User: The target is adenylyl-sulfate kinase: MGRSAGFILWLTGLSGAGKSTLSRALRAHLASSMPVEVLDGDEVRTWLSRGLGFTREDREENVRRIGHVARLLAKHGVGVIAAAISPYASSRAEVRRLAEEAGIPFVEIYVQAPLDVLIARDVKGLYKKALAGELAHFTGVSDPYEAPDAPDVTVHSDVDTVEAGLWRVLETLRKRGLLDAAAAA

The starting binder is: SRERIEERFKDRPKLLEVFLILAERASPEELAEELRDMGRRMGGVYPELVEDFLEYAREKRRQ

The predicted pose of the binder on its target:
Amino acid sequence: MGRSAGFILWLTGLSGAGKSTLSRALRAHLASSMPVEVLDGDEVRTWLSRGLGFTREDREENVRRIGHVARLLAKHGVGVIAAAISPYASSRAEVRRLAEEAGIPFVEIYVQAPLDVLIARDVKGLYKKALAGELAHFTGVSDPYEAPDAPDVTVHSDVDTVEAGLWRVLETLRKRGLLDAAAAA
Amino acid sequence: SRERIEERFKDRPKLLEVFLILAERASPEELAEELRDMGRRMGGVYPELVEDFLEYAREKRRQ
Repeated sequence: MGRSAGFILWLTGLSGAGKSTLSRALRAHLASSMPVEVLDGDEVRTWLSRGLGFTREDREENVRRIGHVARLLAKHGVGVIAAAISPYASSRAEVRRLAEEAGIPFVEIYVQAPLDVLIARDVKGLYKKALAGELAHFTGVSDPYEAPDAPDVTVHSDVDTVEAGLWRVLETLRKRGLLDAAAAA
Repeated sequence: SRERIEERFKDRPKLLEVFLILAERASPEELAEELRDMGRRMGGVYPELVEDFLEYAREKRRQ
């Protein structure tokens, strides 16, 4: 009897775009039918990626570590939700390649909102500090974000409800045969 | 045993959670390989710790 296969849902996007909100909704929906783990890019810096900063090299290393743990868990039947800015296309491509080489389904989800909307919202005041030069290495302000060319799903968090974004992701999972009938409902 | 593992991860409880999931789902050989690979990439996993997890996994399987 083989184990059910896991998968990796990789949420990429700017700070404040809604990655955490969507990841919580995905976890809440999926956890009743399969094991689910969330790897949040800020939270992992307190354990997995302790000591990594926000230079390009450190962000690339953080993405590599998240990808490694995600593949490890998914290999053993866990649905993994990774949520990290992950600003560099080559880093995301490496994680996808390694997952696919291991036979692990990989779904890239671009959580997109226009930068000017994010700056205007600025819920935690981080964009204001970054624009004032008080934060170094802030993606989308002082450091680049390389948007995905061909994400598997795009969620437009400036106009979509969380529910609409959730169902768009779930529809993609259903089409790939990654959900049983109960989870798809 | 479990107590030694918990003490080594007391300031990294999420990492412990990941490895406990693996201890339940991976073969002992896979678990050892994955723990050693993690140590090479990120540090903090040494041979003594690997043996503690293998002992834990063996005990769980006997139950």

All structures and binding outcomes here are computed predictions, not measurements.

Binder E34, in helix 3, rests against target L72 and forms a salt bridge with K75. Is binding diminished in the E34W mutant?

Advisor: No, predicted binding is about the same, and the parent sequence stays. W34 touches target H68 and L72, while binder E30 takes over the K75 salt bridge, which may offset the lost charge.

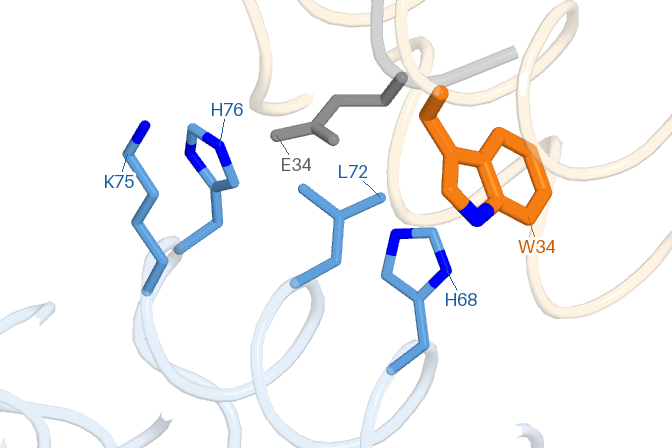
E34W is shown with target H68, L72, K75 and H76, with the old side chain gray, the new one orange and target residues blue. These views use one predicted model apiece and draw its polar contacts as dashes; the text follows the consensus of the predictions, so the two can differ.

User: Binder M42, in helix 3, lies against target L48 and R65. After M42F, does the binder bind more or less avidly?

Advisor: Far more avidly, the prediction says. F42 keeps both contacts and adds target H68. A broad, rigid ring probably fills this patch better than flexible methionine does. M42F joins the parent sequence.

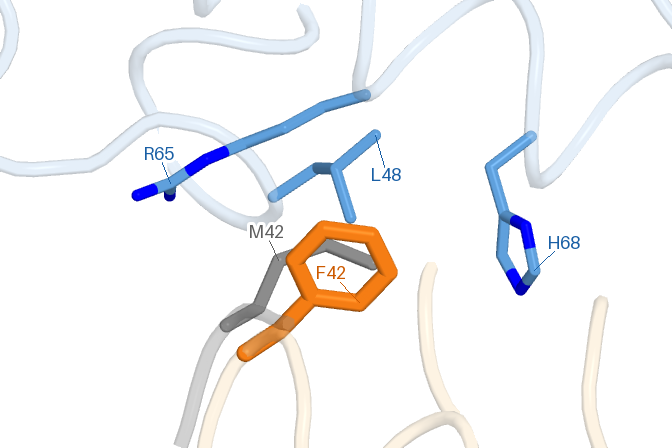
M42F is shown with target L48, R65 and H68.

User: Binder L22 in helix 2 touches target L72, and binder M38 in helix 3 touches V69 and L72. Would L22Q with M38A make a stronger or weaker binder?

Advisor: Much weaker, as modelled. The binder cannot be placed reliably, so its new contacts are unknown. Making one side chain polar and shortening the other probably strips cover from a hydrophobic patch, though their effects cannot be separated.

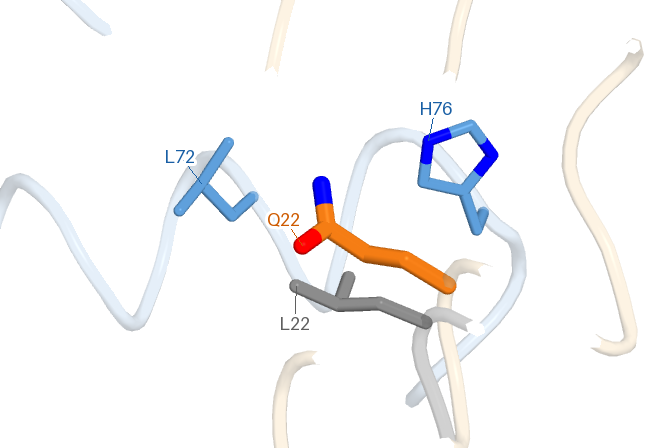
L22Q is shown with target L72 and H76.

User: In binder helix 3, D37 hydrogen-bonds to target H68 and R41 leans on it. Is binding diminished with D37H and R41S?

Advisor: Yes, predicted binding is diminished. H37 only grazes target H68, and S41 hardly reaches target R65. Binder E34 also loses its links to target K75 and H76, suggesting a looser fit along this helix.

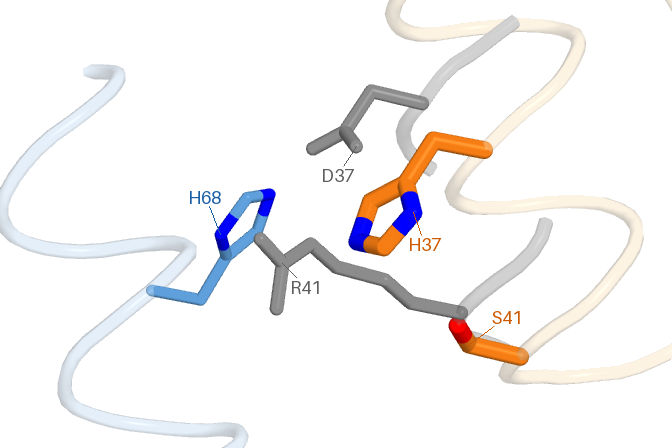
D37H and R41S are shown with target H68.

User: Binder loop residue A26 brushes target H76, while binder E34 now engages L72, K75 and H76. After A26T and E34T, is binding more or less avid?

Advisor: Less avid, by prediction. T26 sits more fully against target H76, but T34 keeps only L72. The added contact may not repay the salt bridge and hydrogen bond that glutamate supplies.

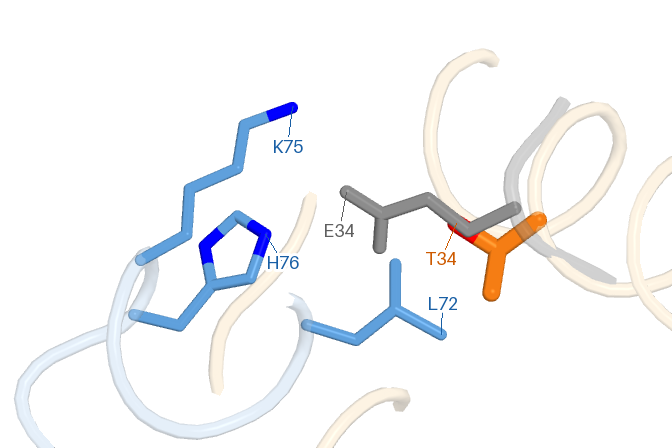
E34T is shown with target L72, K75 and H76.

User: In binder helix 2, E17 sits near the like-charged target E37, and V18 touches target W47, V69 and L73. Would you call the E17R, V18I mutant stronger or weaker?

Advisor: Neither; computed binding is comparable, so neither mutation is kept. I18 touches the same residues. R17 forms a salt bridge with target E37 while binder K14 loses its own, so one charge pair seems simply to replace another.

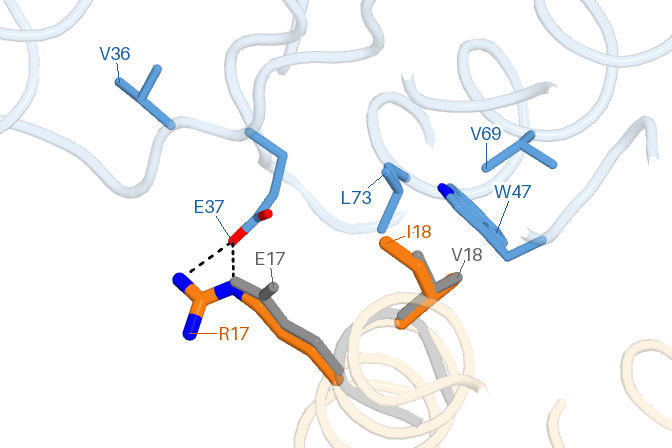
V18I and E17R are shown with target V36, E37, W47, V69 and L73.

User: Binder loop residue R12 lies against target W47 and R50, despite sharing the latter's charge, and binder R41 touches H68. Is binding diminished with R12H and R41K?

Advisor: Yes, sharply, in the prediction. K41 still meets target H68, but H12 leaves W47 and only skims R50. Binder D11 loses both its backbone hydrogen bond and its salt bridge to R50, so this combination may unseat the loop.

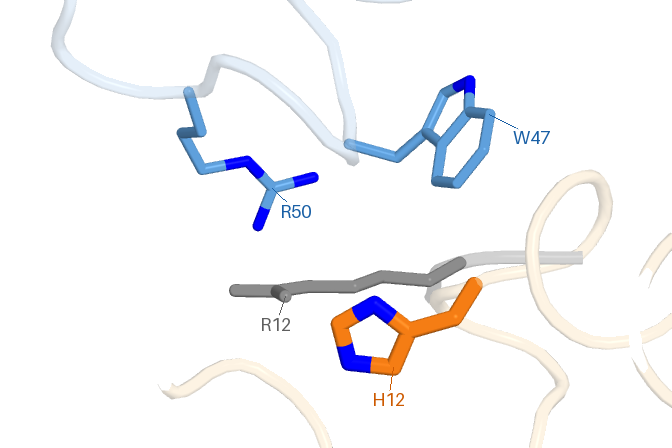
R12H is shown with target W47 and R50.

User: Binder D11 holds target R50 through those two bonds, and binder E34 meets L72, K75 and H76. After D11W and E34S, does the binder bind more or less avidly?

Advisor: It is expected to bind far less avidly. W11 finds no lasting partner, and S34 retains only target L72. Binder R12 also slips off W47 and R50. Removing two acids that face basic target residues plausibly loosens both sites.

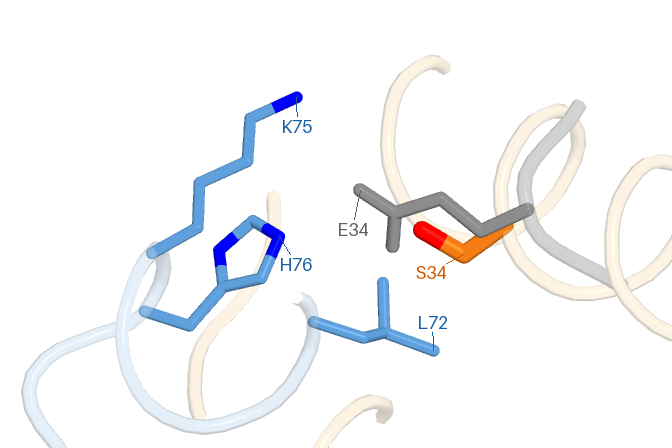
E34S is shown with target L72, K75 and H76.

User: In binder helix 2, L15 touches target W47, and I21 touches target E37 and L73. Would L15M with I21W be stronger or weaker?

Advisor: Much weaker, as computed. M15 keeps W47, and W21 spreads over target P35, L73, H76 and V78. However, binder R12 leaves target R50, and binder K14 loses its hydrogen bond to the target V38 backbone. The bulky ring may shift the helix, although L15M could also contribute.

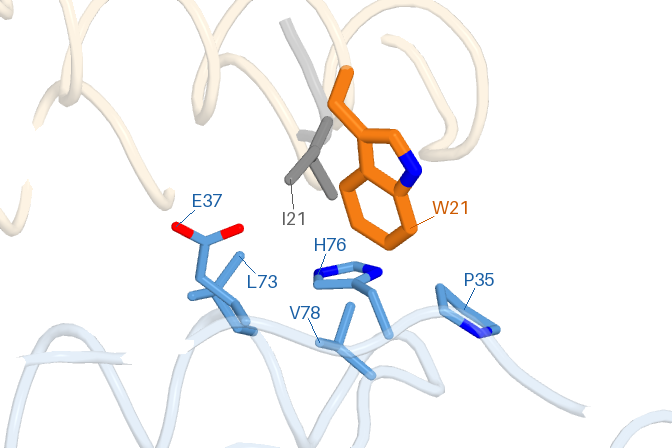
I21W is shown with target P35, E37, L73, H76 and V78.

User: Binder R12 contacts target W47 and R50, and binder E17 lies near target E37. Is binding diminished in the R12W, E17H mutant?

Advisor: Yes, modelled binding is greatly diminished. The local contacts look reasonable: W12 touches both of arginine's partners, and H17 hydrogen-bonds to E37. The cost may lie elsewhere, since binder D11 loses both bonds to target R50 and binder E30 loses its salt bridge to K75.

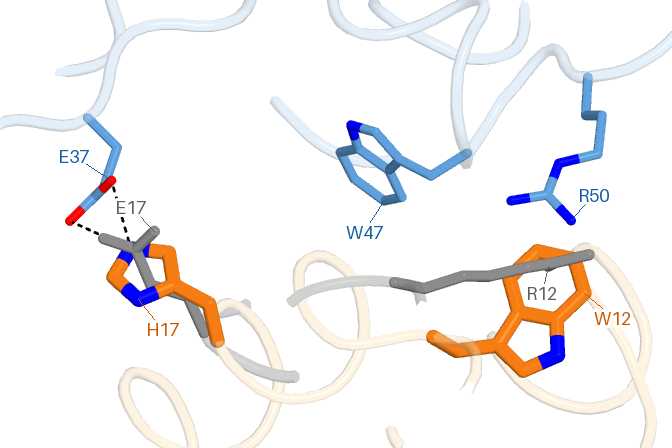
R12W and E17H are shown with target E37, W47 and R50.

User: Binder K14, in helix 2, pairs with target E37, bonds to the V38 backbone and rests on W47. Binder D37 bonds to target H68. After K14G and D37L, is binding more or less avid?

Advisor: Far less avid, the prediction suggests. G14 scarcely meets W47, and L37 has no stable target contact. Both lose their polar interactions, and glycine may also destabilize the helix.

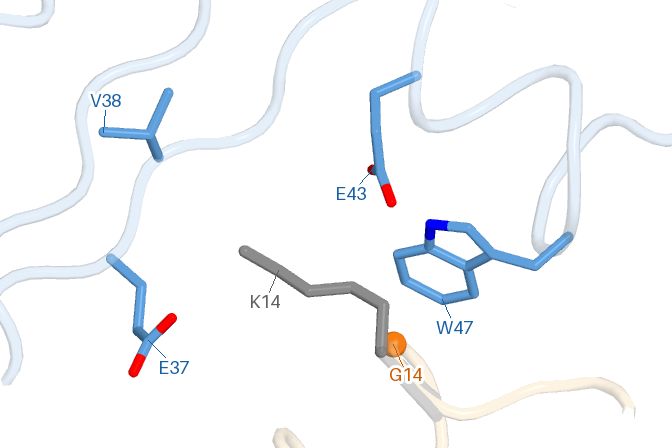
K14G is shown with target E37, V38, E43 and W47.

User: Binder D11 bonds to target R50, and binder R41 lies on target H68. If D11E and R41S are made, is the binder stronger or weaker?

Advisor: Much weaker, by prediction. E11 preserves both bonds, but S41 only brushes H68. Binder R12 loses target R50, and binder K14 loses its V38 bond. The longer acid might displace its neighbours, but R41S could share the blame.

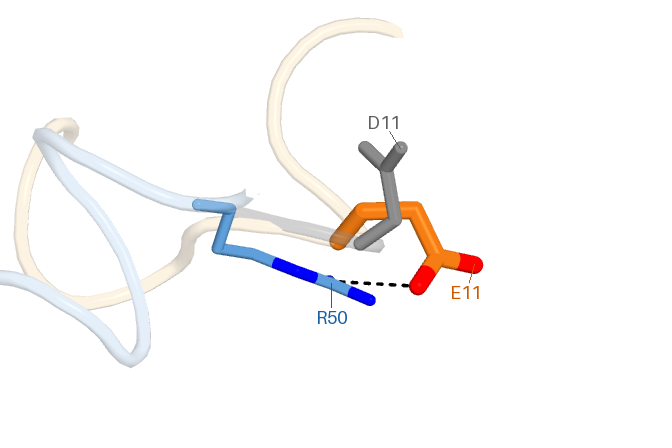
D11E is shown with target R50, with the old binder laid onto the new pose.

User: Binder E7, in helix 1, makes no persistent target contact. Is binding diminished in the E7A mutant?

Advisor: No, computed binding is essentially unchanged, and the mutation is not adopted here. A7 also stays clear of the target, which probably explains the tolerance.

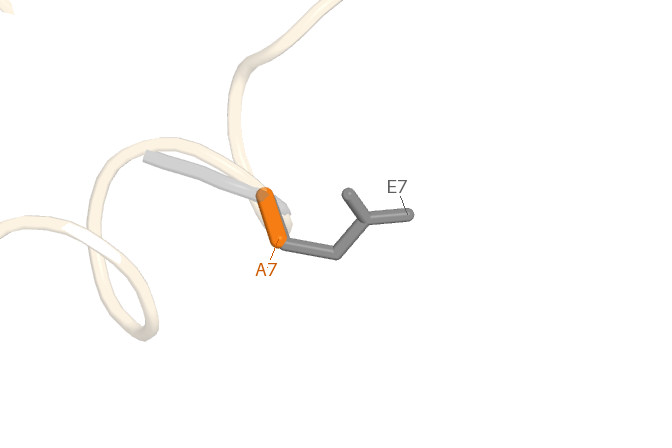
E7A is shown, with no target residue close enough to draw.

User: Binder R12 touches target W47 and R50, while P28, in binder helix 3, has no regular target partner. After R12H and P28M, does the binder bind more or less avidly?

Advisor: More avidly, as modelled, and both mutations enter the parent sequence. H12 keeps only W47, and M28 stays off the target. Binder L22, E34 and M38 gain contacts with target L73, K75 and H68 respectively, while binder D11 and K14 lose salt bridges. Replacing proline might adjust how helix 3 sits, but the contacts give no clear explanation.

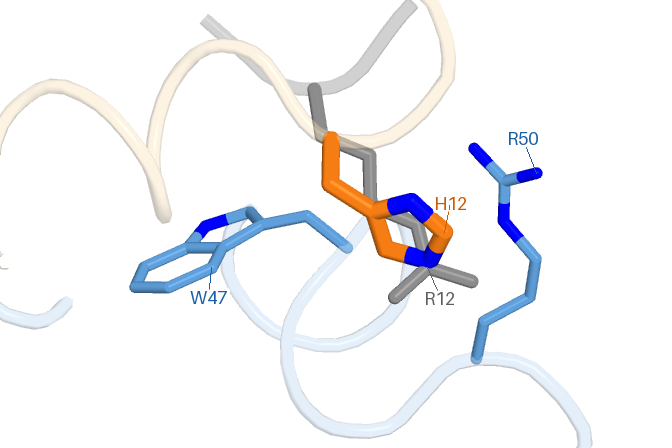
R12H is shown beside target W47 and R50.

User: Binder H12 now rests on target W47, and binder E7 remains outside the interface. Would E7A with H12R be stronger or weaker?

Advisor: Stronger, by prediction, and both are carried forward. A7 still has no partner. R12 touches target W47 and R50 and hydrogen-bonds to the W47 backbone, while binder Y46 gains contact with target L48. Since E7A alone changes little in the earlier parent sequence, the restored arginine is the likelier cause.

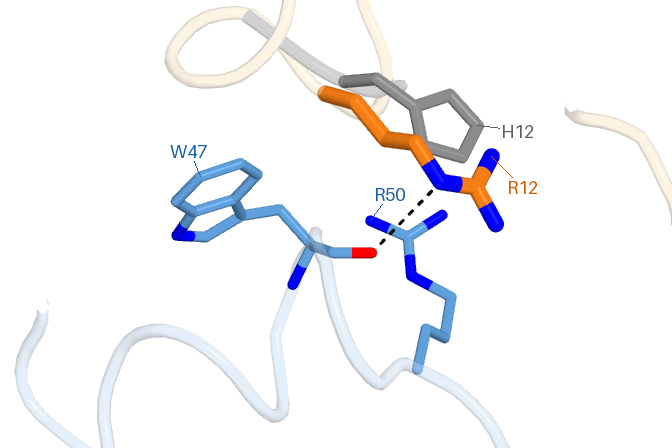
H12R is shown with target W47 and R50.

User: Binder K14 forms a salt bridge with target E37 and lies along W47. Is binding diminished in the K14A mutant?

Advisor: Yes, it is predicted to be diminished. A14 still touches W47 but cannot pair with E37, and binder R12 loses its hold on W47. Lysine probably both supplies a useful charge and helps seat the adjacent loop.

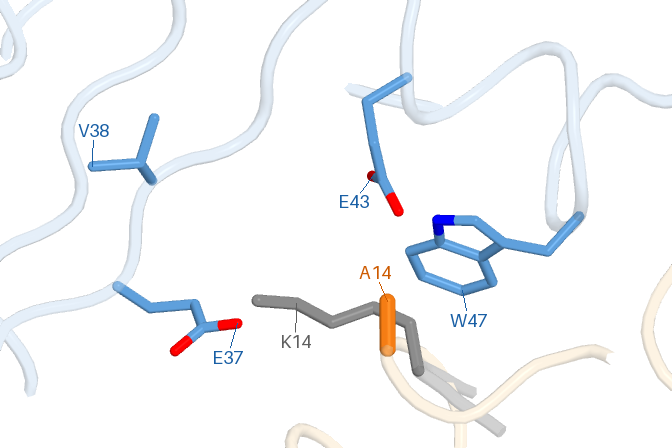
K14A is shown with target E37, V38, E43 and W47.

User: Binder R41 now only grazes target E61 and H68. After R41K, is binding more or less avid?

Advisor: Apparently neither; modelled binding looks unchanged, so R41 stays. K41 lightly touches H68. One long, positive side chain seems to serve as well as another at this edge.

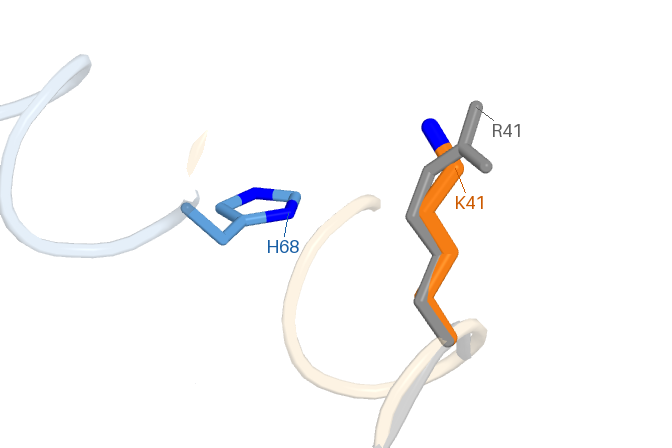
R41K is shown with target H68.

User: Binder E30, in helix 3, just brushes target H76. Would you call E30Y a stronger or weaker binder?

Advisor: Much weaker, as computed. Y30 makes no lasting target contact, and binder R12 loses its contacts with target W47 and R50. The binder may shift as a whole, but the small local change does not explain so large a drop.

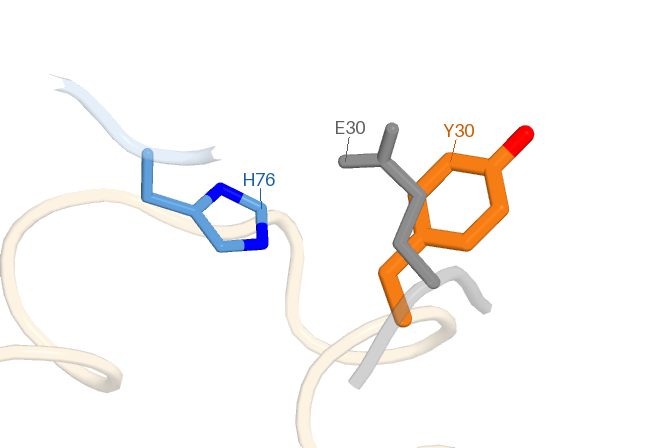
E30Y is shown with target H76.

User: Which sequence is best overall, and what does this target want from a binder?

Advisor: The best carries E7A, P28M and M42F, with R12 restored, and is predicted to bind far better than the starting binder: SRERIEARFKDRPKLLEVFLILAERASMEELAEELRDMGRRFGGVYPELVEDFLEYAREKRRQ

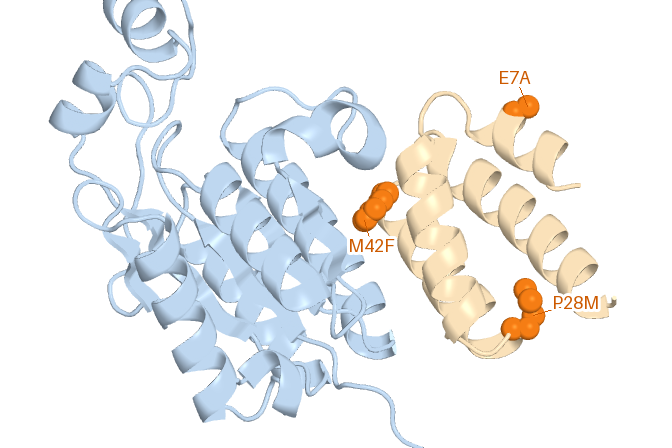
The final complex is shown with the target pale blue, the binder pale orange and the side chains that differ from the start as orange spheres.

The predictions favor an aromatic ring at binder position 42, the clearest single gain, where phenylalanine meets target L48, R65, H68 and V69. They also favor keeping a hydrophobic face of moderately sized side chains: binder L15 on target W47, binder V18, I21 and L22 around target L72 and L73, and binder M38 beside target H68. M28 appears helpful too, apparently indirectly, as it alone separates the best sequence from the neutral E7A mutant.

Around that face, the predictions favor specific polar partners: binder D11 and R12 at target R50 and W47, a positive K14 opposite target E37, and an acidic E34 at target K75 and H76, although tryptophan is tolerated at 34 in the starting binder. Binder R25 and Y46 add hydrogen bonds to the target backbone, but neither is tested by mutation.

The predictions argue against shortening binder K14 or placing tyrosine at 30. On the less certain evidence of paired mutations, they also disfavor making the hydrophobic face smaller and more polar, putting small polar residues at 34 or 41, and putting tryptophan at 11, 12 or 21. Extra contacts at one position can come with losses elsewhere, so each mutation needs judging across the whole interface.